# Designing a minibinder for Granulicella aggregans YdeE

The target was YdeE, a putative transcriptional regulator from Granulicella aggregans, or possibly one domain of it. The site combined a helical surface with a neighbouring loop.

Target sequence: MSYELNELPGMTVMGIHTRLSNAELNKLGDLWRRFHAMGDHKIVEARLNDMHCCVYCEYEGDHTQPYTVVIGCEVAEGTPAVEGMKAVRIEAGKFAVYKRPYERPNPVFATWEEIWATPSEDLDRSYQADFDRYGAAEGITVNVGVR

Starting binder, 66 residues: MTLEEKRRLVREAAERGEEALKELARRAVEASRRGNTDARQLLGQFAYFEGYPDLIAEVEREVAAR

On the target, a helical stretch supplied L25, N26, L28, D30, W32, R33 and H36, while the loop R104, P105 and N106 led into a helix carrying F109. The binder met them mainly through its third and fourth helices and the connecting loop. All structures and effects here came from computation, with no experimental measurement. Each variant was built on the running best and compared with it, and every change was in the binder.

## The binder's loop and helical face

G51Y was predicted to weaken binding greatly. Binder G51 had made a backbone hydrogen bond to target R104, and with tyrosine there the complex could not be modelled reliably. Glycine allows backbone angles that other residues resist, so a bulky replacement may have distorted the loop. The starting design remained the running best.

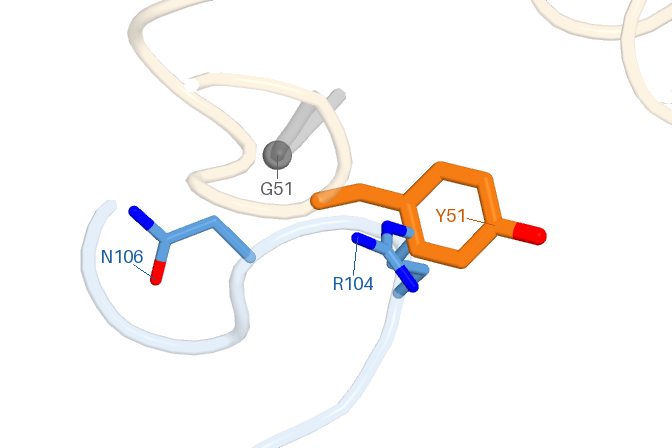
G51Y overlaid on the earlier pose near target R104 and N106, with the old side chain gray, the new one orange and target residues blue. The close-ups each come from a single predicted structure, whose polar contacts are dashed; the text goes by what most predictions agree on, which may be fewer bonds.

R11Y+L43V+A47S+E50Q was expected to reduce affinity sharply. Binder L43 and A47 had rested against target R33, while R11 and E50 had only grazed the target loop. The variant had no dependable placement, and the loss could not be assigned to any one change.

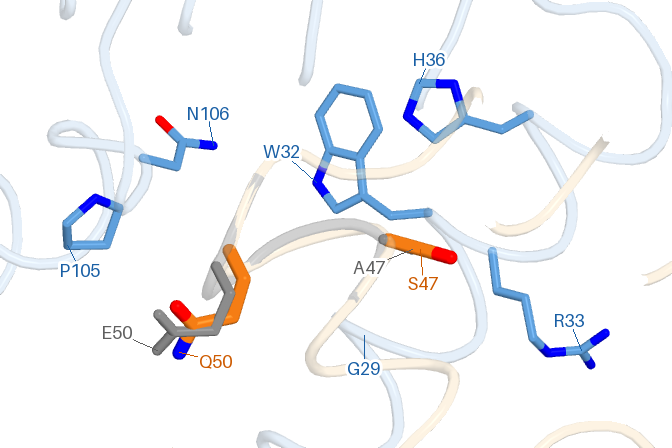
E50Q and A47S on the earlier pose, with target residues including R33, P105 and N106.

For R7T+Q41E+G44F+E60D, the prediction was much weaker binding. Binder Q41 had touched target N26, E60 had formed a salt bridge with target R33, and R7 and G44 had made marginal contacts. No clear pose emerged. A phenylalanine might have crowded target G29 and D30, though this was not tested alone.

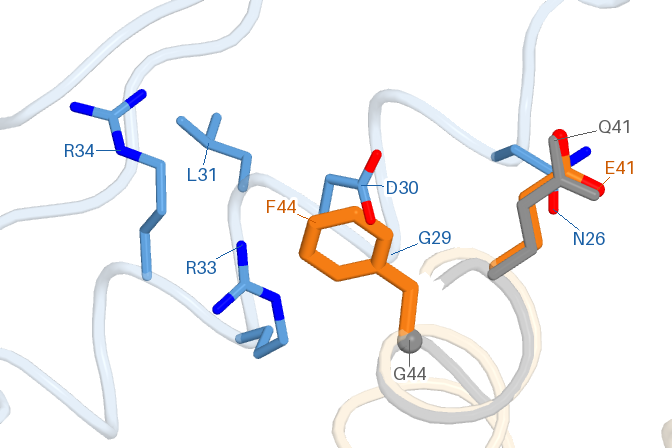
Q41E and G44F on the earlier pose, near target N26, G29, D30 and R33.

L3Q+L43E+Y52D+A57V was expected to lower affinity steeply. Binder L43 and Y52 had lain against target R33 and R104, respectively, whereas L3 and A57 had contributed little contact. Acids might seem natural partners for those arginines, but the model found no convincing arrangement. Losing nonpolar surface against the arginine side chains was one possible cause.

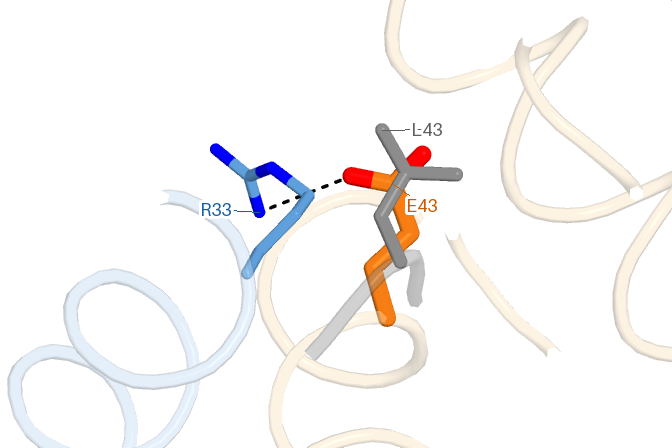
L43E beside target R33.

With L3E+R40I+A47G+E60Y, predicted binding was far weaker. The changes removed the charges behind the salt bridges from binder R40 to target D30 and from binder E60 to target R33, along with the A47 methyl against R33. Binder L3 had just brushed target N26. The new pose was too uncertain to show which loss mattered.

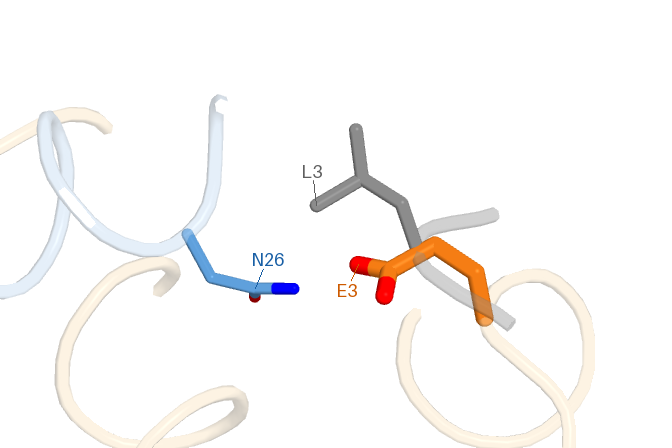
L3E on the earlier pose, near target N26.

E50K alone was expected to reduce affinity severely. Binder E50 had only skimmed target R104, P105 and N106, yet the lysine variant could not be placed with confidence. Reversing a charge near target R104 may have been unfavourable, although such light contacts did little to explain the size of the effect.

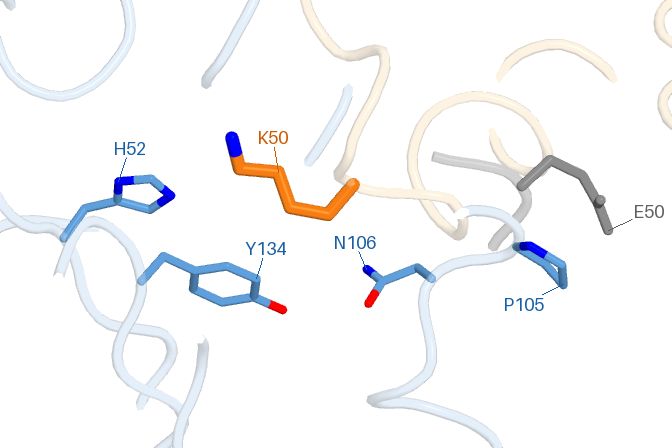
E50K on the earlier pose, with target H52, P105, N106 and Y134.

## The hydrophobic patch and its edges

Q41D+F49L+P53M+L55I was predicted to strengthen binding greatly, and it became the running best. Binder D41 hydrogen-bonded to target N26, which glutamine had simply touched. Binder L49 kept phenylalanine's contact with target F109 and added L25. Where proline had met only target H36, the longer, flexible M53 also reached W32 and R33. Binder I55 settled against target R104, where leucine had made no consistent contact.

The surroundings shifted too. The backbone hydrogen bond with target N106 passed from binder position 49 to G51, which gave up its bond to R104. Binder Y48 lost its links to target W32 and N106, binder Y52 gained target P105, and binder E18 formed a salt bridge with target R104. Broader nonpolar coverage plausibly helped, but no single change could take the credit.

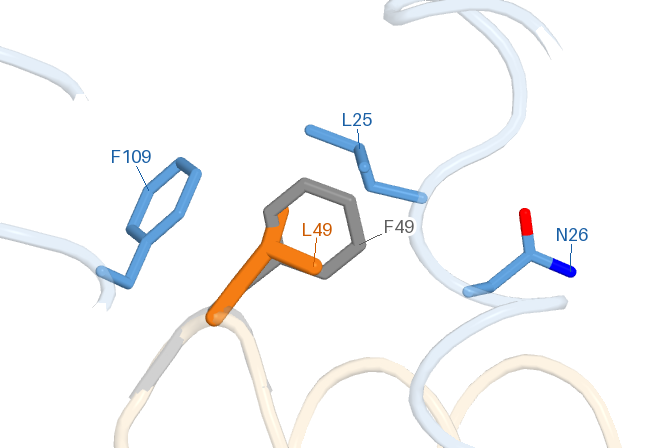
F49L near target L25, N26 and F109, with the old binder overlaid on the new pose.

## Around target R33 and the neighbouring loop

A47S was expected to reduce affinity. Binder A47 had sat against target R33, whereas serine made only glancing contact with G29 and R33. A small nonpolar group apparently suited this spot better than a hydroxyl with no evident partner, and alanine stayed.

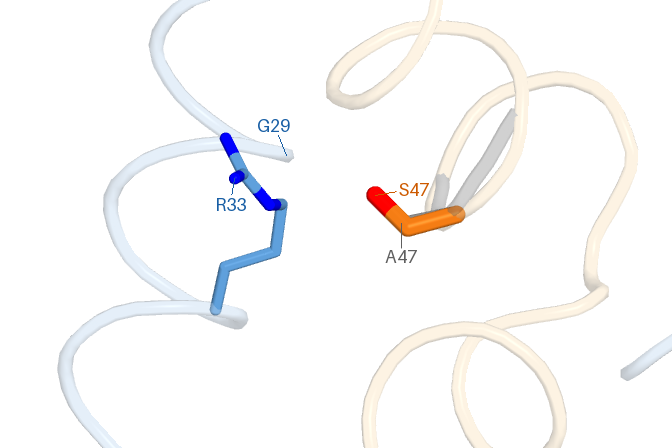
A47S beside target G29 and R33.

I56V was predicted to strengthen binding and was carried forward. Both side chains at binder position 56 leaned on target R33, so the contacts did not explain the gain. Valine, shorter by one carbon, may have fitted more comfortably.

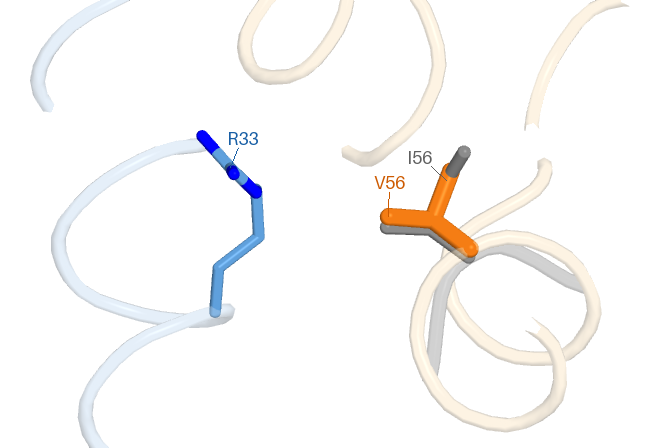
I56V beside target R33.

Next came E50Q, with a large expected loss of affinity. Binder E50 by then only brushed target P105, but the glutamine variant lacked a reliable pose. Glutamine has nearly the shape of glutamate without the charge, so this result, together with E50K, suggested that the negative charge mattered.

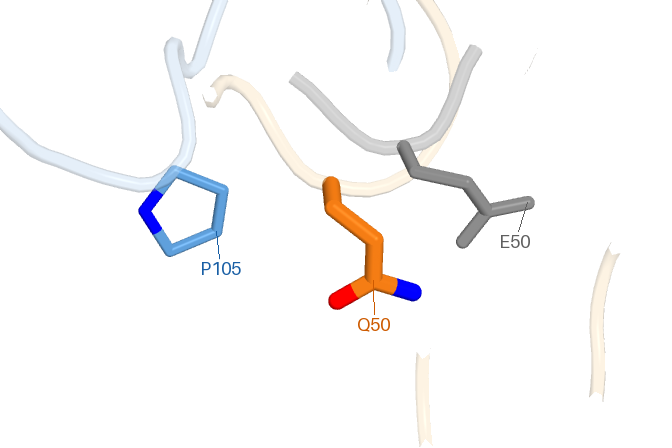
E50Q on the earlier pose, near target P105.

L43I+Y48E+E50D+A57M was predicted to weaken binding drastically. Binder Y48 had covered target L28 and F109, while L43, E50 and A57 had lain by target R33, P105 and H36, respectively. The resulting placement was uncertain. Putting a charge against hydrophobic residues was a likely cost, so the variant said little about whether aspartate could serve at position 50.

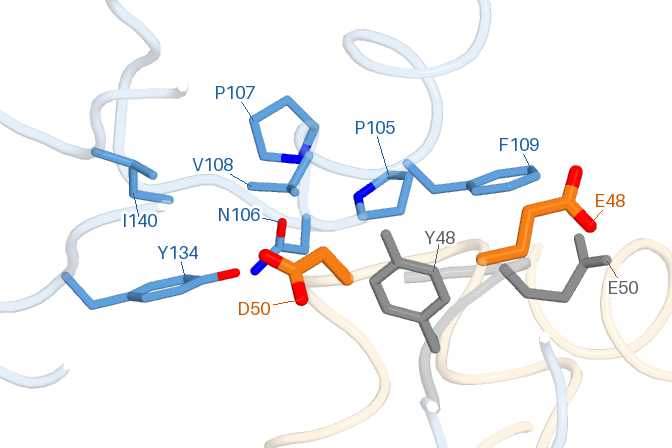
Y48E and E50D on the earlier pose, with target residues including P105, N106 and F109.

S32D was expected to enhance affinity, and it joined the running best. Serine in the binder's second helix had held no lasting contact, but aspartate formed a salt bridge with target R33. Binder A47 lost its contact with that arginine, a trade the new charge pair apparently outweighed.

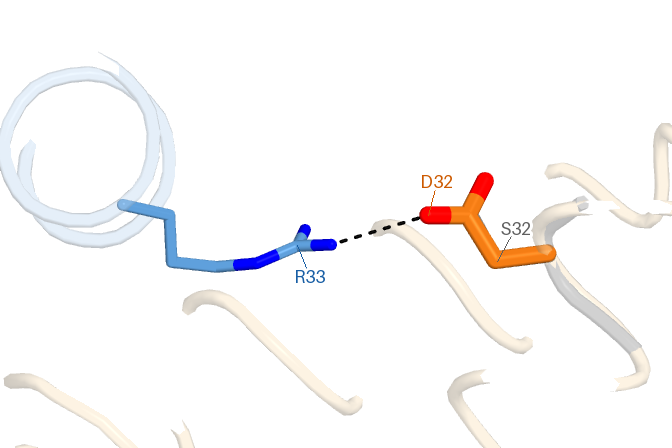
S32D beside target R33.

## Around target R104 and N26

I55L was predicted to weaken binding, so isoleucine was retained. Either residue at binder position 55 lay against target R104, leaving no obvious explanation in the contacts. Isoleucine's branch near the backbone may have fitted better. This reversal did show that one of the earlier combined changes was useful in this setting.

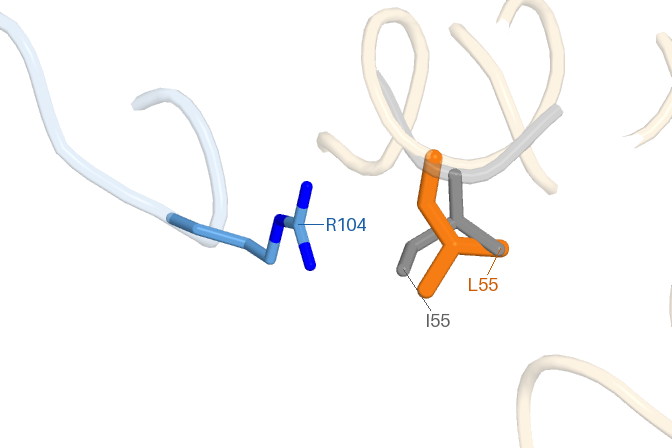
I55L beside target R104.

E18D left expected affinity essentially unchanged. Both acids at binder position 18 made a salt bridge with target R104, suggesting some tolerance for side-chain length. The running best kept glutamate.

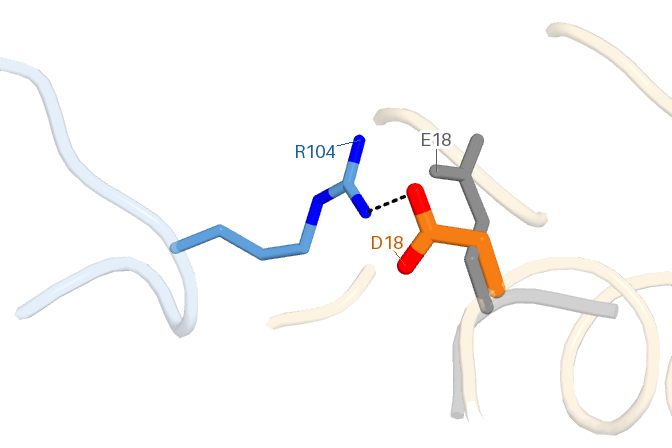
E18D beside target R104.

Q45V made little difference to predicted binding and was not adopted. Glutamine and valine alike only grazed target N26. Elsewhere, binder L3 gained contact with target N26, and binder R7 met target F109 and formed a salt bridge with E113. These additional contacts brought no clear computed benefit.

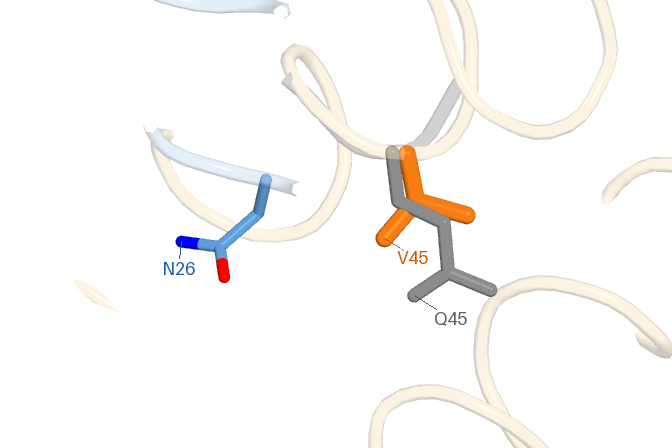
Q45V beside target N26.

## The binder's third helix and its neighbours

E50V was expected to reduce affinity greatly. Valine lightly touched target P105 and N106, much as glutamate had touched P105, so direct contacts again failed to explain the drop. Like lysine and glutamine, valine lacked the negative charge, which may have acted at longer range or supported the binder's own structure.

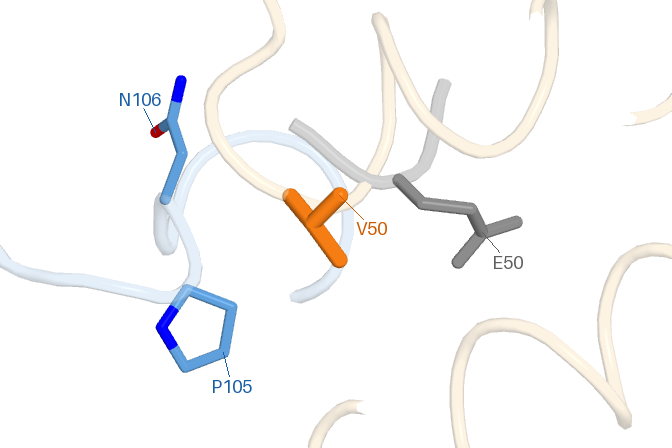
E50V near target P105 and N106, with the old binder overlaid on the new pose.

For R7K+D32Q+L49I+E60K, binding was predicted to weaken sharply. Binder D32 and E60 had formed salt bridges with target R33, L49 had nestled against target L25 and F109, and R7 had no stable contact. No trustworthy pose was obtained. Neutralising one acid and reversing the other beside an arginine was a plausible, unproven cause.

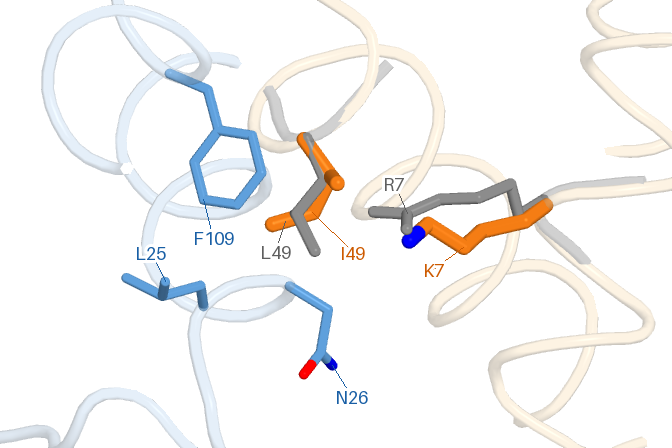
L49I and R7K on the earlier pose, with target L25, N26 and F109.

D41S+L43F+Y48A+M53L brought a large expected fall in affinity. Binder D41 had hydrogen-bonded to target N26, though close to the like-charged D30, and binder L43 had touched target R33. Binder Y48 had spanned target L25, L28 and F109, and M53 had covered target W32, R33 and H36. The variant's position was unresolved. Losing the tyrosine ring may have hurt, but the changes could not be separated.

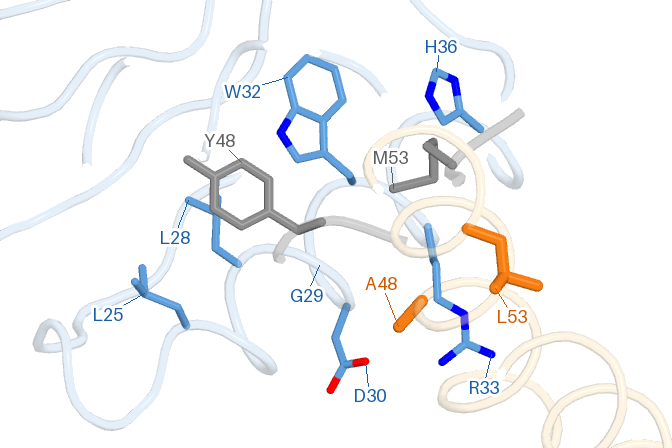
Y48A and M53L on the earlier pose, with target residues including L25, L28, W32, R33 and H36.

## The resulting design and what the site favoured

The overall best carried S32D+Q41D+F49L+P53M+L55I+I56V. It had a confidently modelled interface and was predicted to bind much more strongly than the start.

Final sequence: MTLEEKRRLVREAAERGEEALKELARRAVEADRRGNTDARDLLGQFAYLEGYMDIVAEVEREVAAR

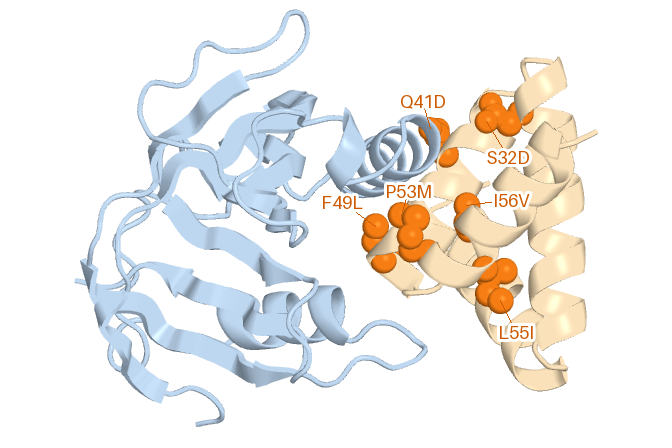
The final complex, with the target pale blue, the binder pale orange and side chains that differ from the start as orange spheres.

The predictions favoured nonpolar cover for the target's hydrophobic surface, with binder Y48 and L49 over target L25, L28 and F109, and binder M53 across target W32, R33 and H36. Binder D41 supplied a hydrogen bond to target N26 despite the nearby D30. The individual value of these residues was not isolated.

The target's arginines were best served by acids and nonpolar side chains together. Target R33 paired with binder D32 and E60 while resting against L43 and V56. Target R104 paired with binder E18 and D54 while resting against Y52 and I55. Single changes supported aspartate over serine at binder position 32, alanine over serine at 47, isoleucine over leucine at 55 and valine over isoleucine at 56, with either acid acceptable at 18.

The predictions also favoured keeping binder G51, whose backbone bonded to target N106, and E50, however slight its contacts looked. The clearest things to avoid were a bulky residue at 51 and loss of the acid at 50. Combined changes argued more tentatively against removing the ring at 48 or the acids facing target R33.